The target is L-fuculose-phosphate aldolase from Dehalococcoidia.

Target sequence: MLATQFKEVGKALFTRGLVSSHSGNLSVRLNEEKMLITRRGSQLGALSDQDLIETGIVKNDLQTPLASVELPVHRAILQHTNAGAIVHAHPPHAIALSMTETEIVSEQAEHYELGRIPVLGWNQDTRPGCLSEEVAEALKTHKIVLVYGHGSFAAGQILEEAYKYTAALEEVCQVLWLVKSLRKAK

Starting minibinder sequence: SLEEELEKYIKLYIEDIAEADEDDDEFAELVYQIVEHLHDVLNPEEFKLFEEIFVKVLIEMDLDGEKRRKIMKVFNDAFKEMMEDWDDDDDDQ

Here is the predicted structure of the unmutated complex.
């Protein structure tokens, strides 16, 4: 059941151009102590059961070293929010706007119930694993956040919900690019 | 058994190490991270078993000889460092 959800969402992300061959990572909360997360180096578009790593939300175990390099961020989100699932992706138009905006605001974003989307990490280290506390804090009150020049983190109750927010964010950002481009031509 | 579990996971760790790349800093970082995590999870007797199995699996796996030597070197350095950490009196401050 969960393995199917990971494979379906991973394939959708890859097919929609929201991750590259080896980028992005997914996780779900299993219970108060354990989570399931994609393996470091895995291909979201072709996940196998071996690519799904069960490890602690807080406590390390023998599987911990196999988890995504973004594990600290996923752990922080699960520790500080009620999220049941997390999608980390690299939506290209959203990433581009994260480098020019401190926040994404639009009528379309409100229509998709994304609200205002904060951009974190301006003038900070945004490498994988960084900003875990900031991302977790923002996801207490937002469904999705952007990290400057890096990507998005979406939280939902199930993977499909977090994927929906991720896809909607990229669509909003594509439209914003077009609108901004048309306005500059004036 | 622990021995069987360690052999299973060590094969996976080495696969990840072998795919980590041309950049020696990232490669060494991953090896140190693995050793540190196992030091945290295992008691001293189990950690020595981990070392024995790591060496065994590394030798048996079909890897390029230069890559095997690089992995072995970094692993030995990391393992020695973590073993010395247990021998330190700093646990009593």
């Amino acid at each position: 059941m969960l393995a199917t959800q990971f494979k379906e969402v991973g394939k959708a992300l890859f097919t929609r151009g929201l991750v590259s061959s080896h980028s992005g990572n997914l996780s779900v909360r299993l219970n108060e102590e354990k989570m399931l997360i994609t393996r470091r180096g895995s291909q979201l578009g072709a996940l196998s059961d071996q690519d799904l790593i069960e490890t602690g939300i807080v406590k390390n175990d023998l599987q911990t070293p196999l988890a995504s390099v973004e594990l600290p961020v996923h752990r922080a989100i699960l520790q500080h929010t009620n999220a049941g699932a997390i999608v980390h992706a690299h939506p290209p138009h959203a990433i581009a706007l994260s480098m020019t905006e401190t926040e994404i605001v639009s009528e379309q974003a409100e229509h998709y119930e994304l609200g205002r989307i904060p951009v974190l990490g301006w003038n900070q280290d945004t490498r994988p694993g960084c900003l875990s506390e900031e991302v977790a804090e923002a996801l207490k009150t937002h469904k999705i956040v952007l990290v400057y020049g890096h990507g998005s983190f979406a939280a939902g109750q199930i993977l499909e919900e977090a994927y929906k927010y991720t896809a909607a964010l990229e669509e909003v950002c594509q439209v914003l690019w077009l609108v901004k481009s048309l306005r500059k031509a004036k | 058994s622990l021995e069987e579990e360690l052999e299973k996971y060590i094969k996976l760790y080495i696969e990840d190490i072998a795919e980590a790349d041309e950049d020696d800093d990232e490669f060494a970082e991953l090896v140190y991270q693995i050793v540190e995590h196992l030091h945290d999870v295992l008691n001293p007797e189990e950690f020595k078993l981990f070392e024995e199995i790591f060496v065994k699996v590394l030798i048996e796996m079909d890897l390029d000889g230069e890559k095997r030597r690089k992995i072995m070197k970094v692993f030995n350095d990391a393992f020695k460092e973590m073993m010395e950490d247990w021998d330190d009196d700093d646990d009593d401050q």

Every structure and every effect on binding described here comes from computation, not experiment.

Q: With Tyr9 to Ala, Asp16 to Leu and Leu30 to Tyr, is the binder predicted to be stronger or weaker than the starting design, our first reference?

A: Stronger, and it becomes the reference. Tyr30 keeps leucine's contact with target Arg40, and also packs against target Pro65 and hydrogen-bonds to its backbone. Leu16 trades aspartate's salt bridge to target Arg39 and contact with Arg40 for nonpolar packing on Leu66. Ala9 only grazes target Leu62, where tyrosine covered Leu62 and Gln63. Binder Leu12 and Glu15 also lose their polar bonds to Arg39. The new packing may outweigh these losses, though no substitution can be credited alone.

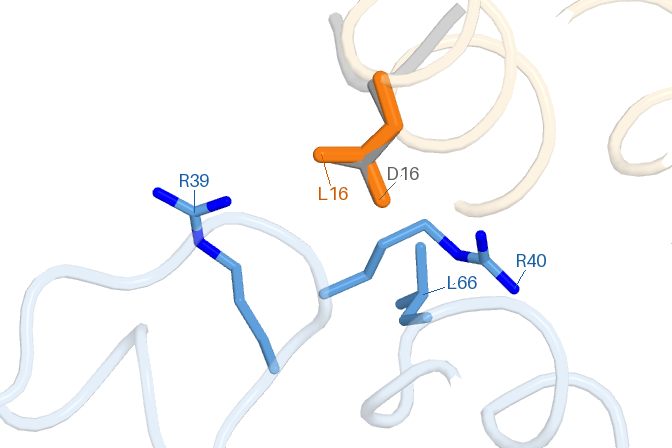
Asp16 to Leu beside target Arg39, Arg40 and Leu66, with the old side chain gray, the new one orange and the target's residues blue. The close-ups each come from a single predicted structure, whose polar contacts are dashed; only those that persist from model to model count as bonds in the text.

Q: Would you call Leu2 to Phe, Ile14 to Val and Asp90 to Glu a predicted gain or loss for binding?

A: Seemingly neither; a wash. Phe2 just brushes target Leu62, and the other two positions have no lasting contact before or after. The reference stays.

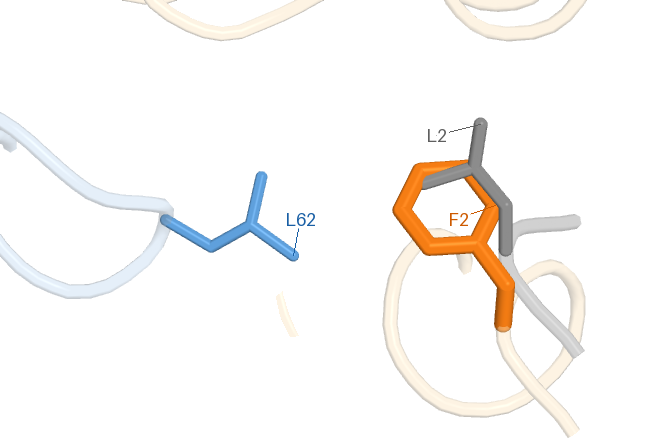
Leu2 to Phe near target Leu62.

Q: Is Tyr30 to Trp with His37 to Phe a predicted upgrade over the reference?

A: No, it's a downgrade, and is dropped. Trp30 still rests on target Arg40 and Pro65, but it lacks tyrosine's hydroxyl, and the hydrogen bond to Pro65 disappears. Phe37 touches target Asn60, Thr64 and Pro65, as histidine did. The missing bond is a plausible cause, though Phe37 may contribute.

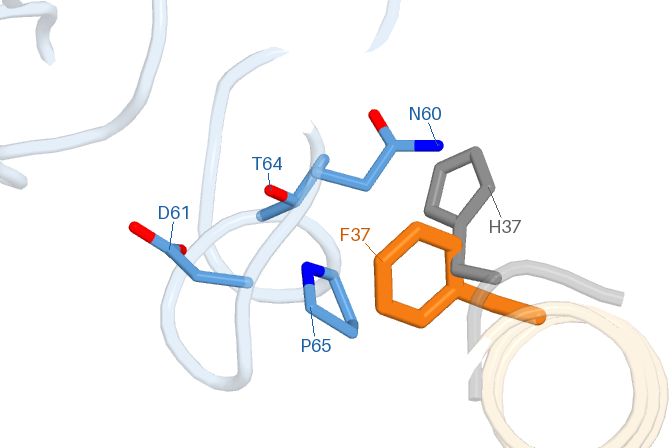
His37 to Phe with target Asn60, Asp61, Thr64 and Pro65.

Q: Might Leu6 to His with His37 to Leu weaken predicted binding?

A: Yes, greatly, so the reference stands. Leu6 packed against target Leu62, which the more polar histidine hardly reaches. Leu37 keeps histidine's partners, but binder Tyr30 stops packing on target Pro65, and binder Gln33 loses its hydrogen bond to target Arg40. Either substitution could be unsettling the interface.

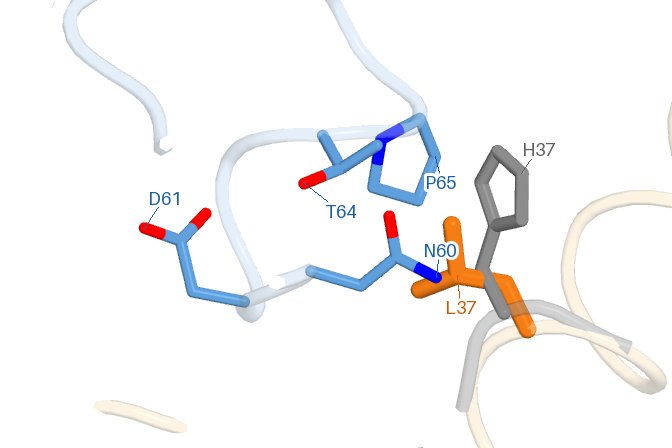
His37 to Leu with target Asn60, Asp61, Thr64 and Pro65.

Q: Is the candidate with Leu2 to Phe and His37 to Thr predicted to bind more strongly or more weakly than the reference?

A: More strongly, and both substitutions enter the new reference. Position 2 has no stable contact before or after, while Thr37 meets target Asn60, Thr64 and Pro65 just as histidine did, so the contacts do not explain the gain. Phe2 appeared earlier in a neutral candidate, making Thr37 the likelier contributor, although it is not tested alone.

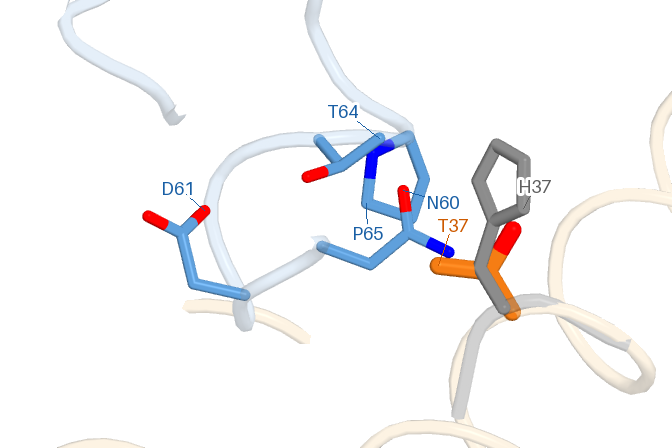
His37 to Thr with target Asn60, Asp61, Thr64 and Pro65.

Q: In your view, do Leu12 to Glu, Glu15 to Lys and Ile53 to Phe amount to a predicted gain or loss?

A: Apparently neither, and none is kept. Glu12 preserves leucine's packing on target Leu66 and adds a salt bridge to target Arg39. Positions 15 and 53 stay clear of the target. An exposed charge pair may earn little, because both partners already interact well with water.

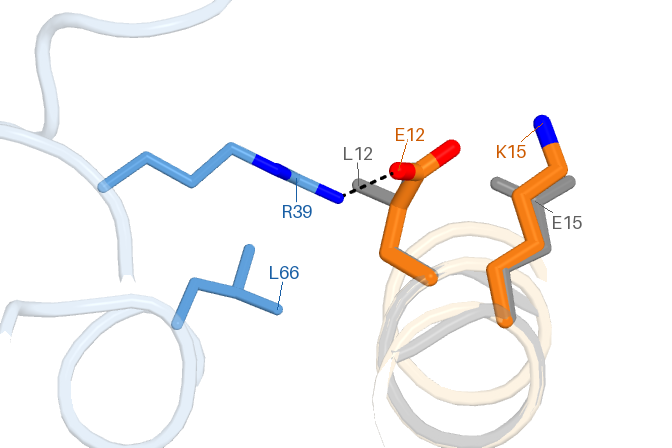
Leu12 to Glu and Glu15 to Lys near target Arg39 and Leu66.

Q: Is Leu12 to Glu with Leu38 to Met an upgrade for modelled binding?

A: No, it's a sideways move. Glu12 again pairs with target Arg39 while touching Leu66. Flexible Met38 packs against target Leu62 and Pro65, which leucine only skimmed. These added contacts bring no clear benefit, and the reference holds.

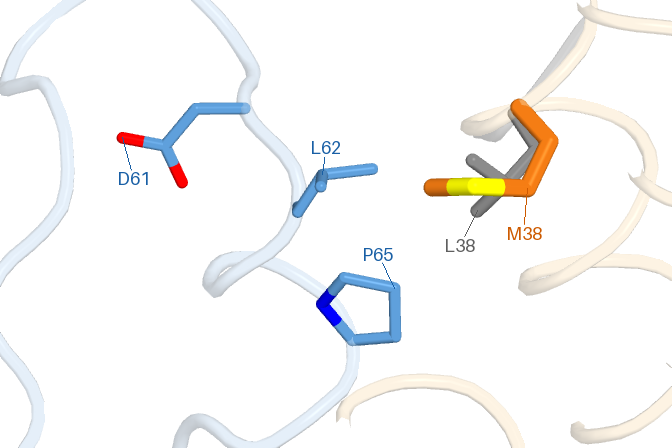
Leu38 to Met with target Asp61, Leu62 and Pro65.

Q: I wonder, do Leu63 to Met, Met72 to Lys and Asn76 to Leu make this a weaker binder in the prediction?

A: Not weaker, just equivalent. Binder position 63 lies in a loop and the others in the fourth helix, all without steady target contact in either form. None is carried forward.

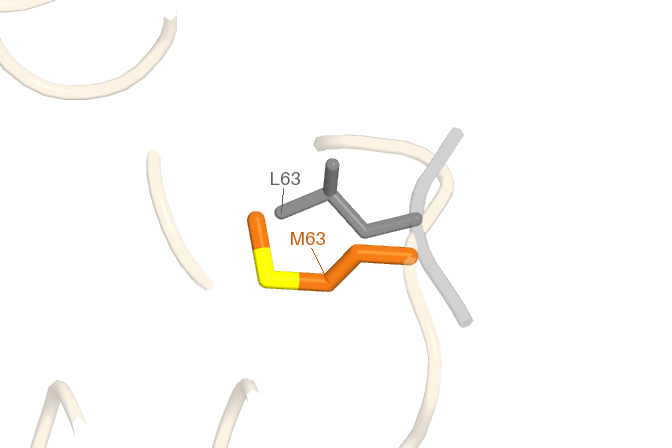
Leu63 to Met, with no target residue close enough to be drawn.

Q: With Glu5 to Tyr, Leu38 to Phe and Asp40 to Ala, is binding expected to be stronger or weaker?

A: Much weaker, and the candidate is discarded. It cannot be placed reliably on the target, so its contacts are unknown. In the reference, Glu5 packs on target Leu62, Leu38 lightly touches Leu62 and Pro65, and Asp40 hydrogen-bonds to target Asn60. Alanine cannot make that side-chain bond, and the aromatic rings might crowd Leu62, but the blame cannot be apportioned.

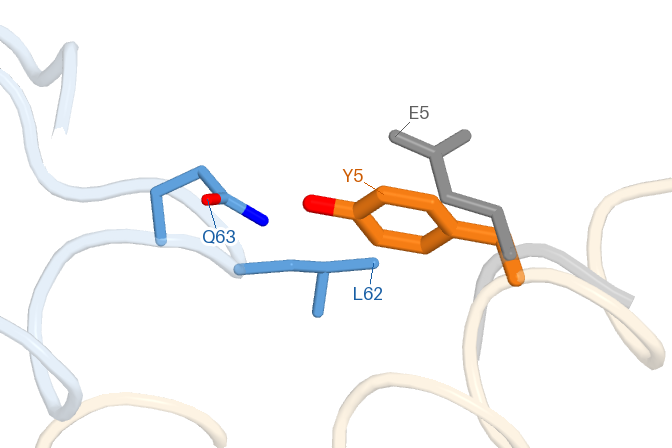
Glu5 to Tyr near target Leu62 and Gln63, with the candidate laid onto the earlier design's pose.

Q: Would you kindly judge whether Asp24 to Ser, Thr37 to Leu and Asp91 to Ala give a predicted gain or loss?

A: Seemingly a wash, so Thr37 stays. Positions 24 and 91 do not engage the target. Leu37 retains threonine's contacts with target Asn60, Thr64 and Pro65, though binder Tyr30 again stops packing on Pro65. Leucine is tolerated here, which suggests that Leu6 to His mattered in the earlier large loss.

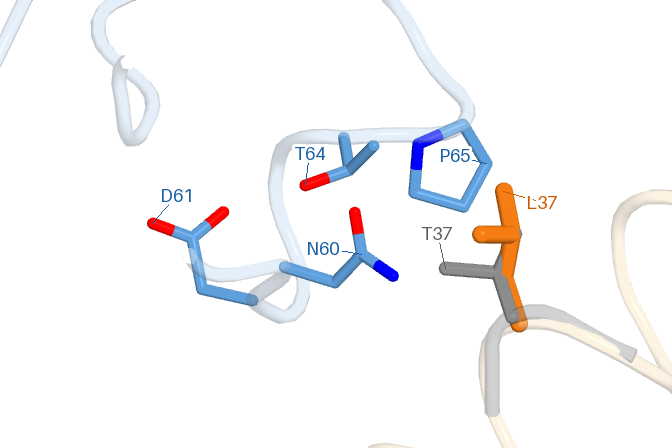
Thr37 to Leu with target Asn60, Asp61, Thr64 and Pro65.

Q: Is Ile10 to Thr with Leu38 to Met a predicted upgrade?

A: No, a sideways step, and neither is adopted. Position 10 remains off the interface. Met38 again sits more fully against target Leu62 and Pro65, but leucine appears to serve equally well.

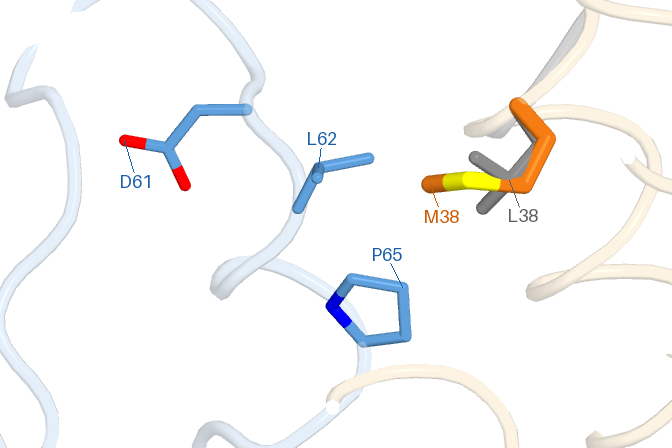
Leu38 to Met beside target Asp61, Leu62 and Pro65.

Q: Could you tell me whether Leu49 to Ile, Met82 to Phe and Asp88 to Glu weaken computed binding?

A: They leave it about the same. These positions, in the binder's third and fourth helices, have no persistent target contact before or after. The reference is unchanged.

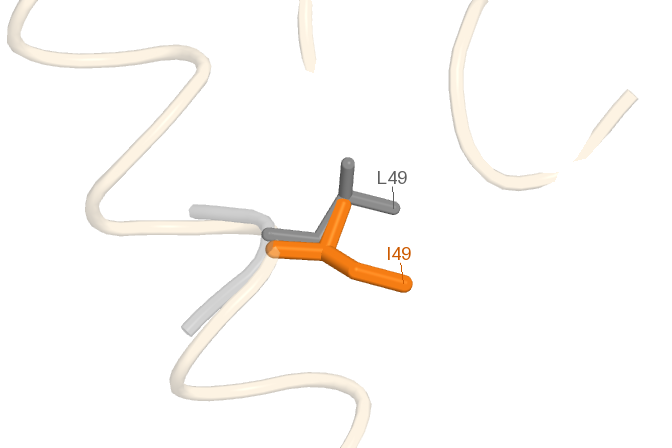
Leu49 to Ile, with no target residue near enough to be drawn.

Q: Do Tyr13 to Ile, Thr37 to Ile and Leu42 to Ser make a stronger or weaker predicted binder?

A: Far weaker, and all are rejected. Tyr13 hydrogen-bonded to the backbone of target Leu62 and packed on Pro65 and Leu66; isoleucine keeps only Pro65. Ile37 retains threonine's partners, while Ser42 loses a faint touch on Leu62. Binder Tyr30 also loses its bond and packing with Pro65, and binder Gln33 its bond to target Arg40. Removing Tyr13's ring and hydroxyl is a likely cause, but is not isolated.

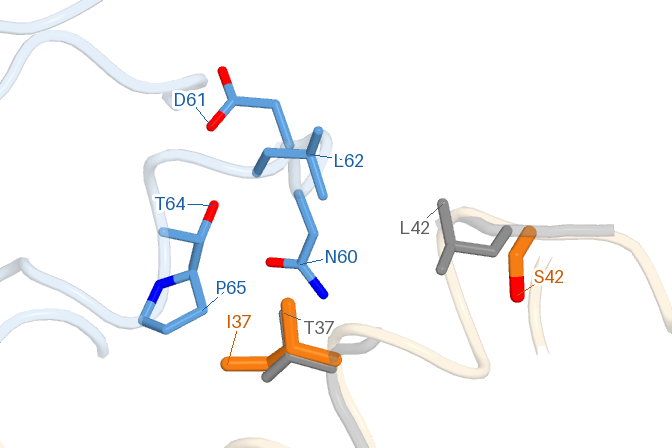
Thr37 to Ile and Leu42 to Ser with target Asn60, Asp61, Leu62, Thr64 and Pro65.

Q: Would you consider Ser1 to Gly with Leu38 to Met a gain or a loss for predicted binding?

A: Seemingly neither, and the reference remains. The binder's first residue stays free of the target, and Met38 shows the same closer packing on target Leu62 and Pro65.

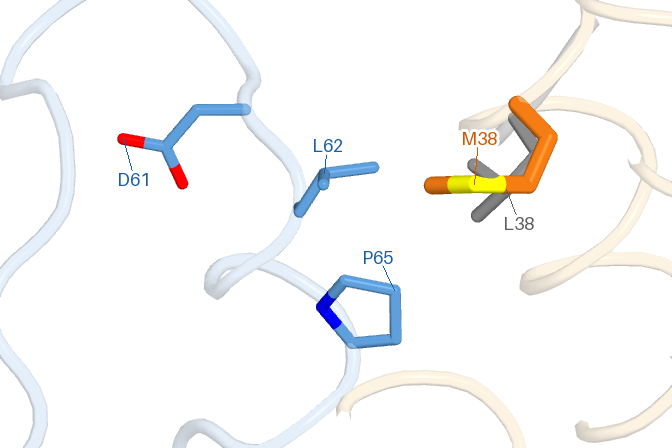
Leu38 to Met near target Asp61, Leu62 and Pro65.

Q: Is Leu38 to Met with Ile53 to Phe a computed upgrade over the reference?

A: No, it's a sideways move, and is set aside. Position 53 makes no steady contact as either residue. Met38 once more packs on target Leu62 and Pro65, a reminder that added contact need not improve predicted binding.

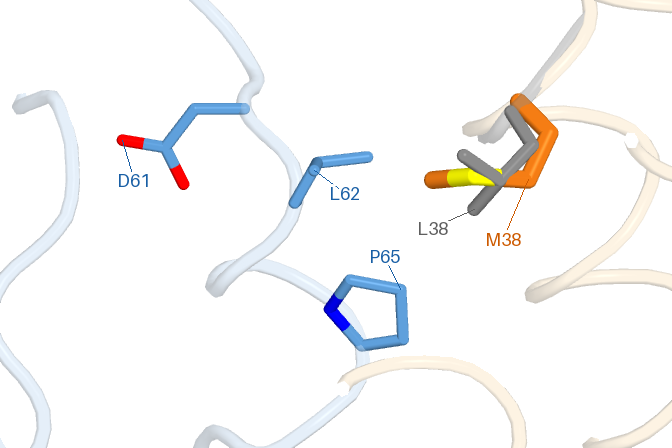
Leu38 to Met alongside target Asp61, Leu62 and Pro65.

The best design overall carries Leu2 to Phe, Tyr9 to Ala, Asp16 to Leu, Leu30 to Tyr and His37 to Thr. It is predicted to bind far better than the start, with a confidently modelled interface.

Final sequence: SFEEELEKAIKLYIELIAEADEDDDEFAEYVYQIVETLHDVLNPEEFKLFEEIFVKVLIEMDLDGEKRRKIMKVFNDAFKEMMEDWDDDDDDQ

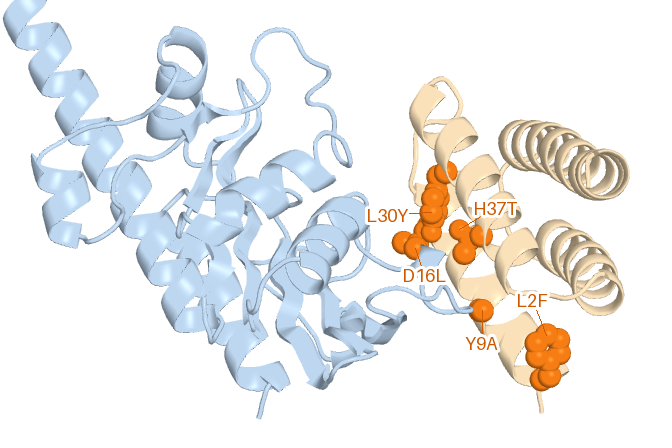
The whole final complex, with the target pale blue, the binder pale orange and side chains that differ from the start as orange spheres.

The predictions favor a binder whose first two helices cover target Leu62, Pro65 and Leu66, with hydrogen bonds securing the packing. Tyrosines suit binder positions 13 and 30, where they pack on Pro65 and bond to the backbones of Leu62 and Pro65, respectively. Leucine suits position 6 against Leu62 and position 16 against Leu66. Position 37 does well with threonine and tolerates leucine, while position 38 accepts leucine or methionine. Binder Gln33 and Asp40 supply polar links to target Arg40 and Asn60, and binder Glu5, Leu12 and Val41 add packing.

The predictions give little reason to pursue salt bridges to target Arg39 or substitutions away from the interface. They caution against replacing either tyrosine, making position 6 polar, or combining aromatic rings at positions 5 and 38 with the loss of Asp40, though each warning rests on a candidate with several substitutions.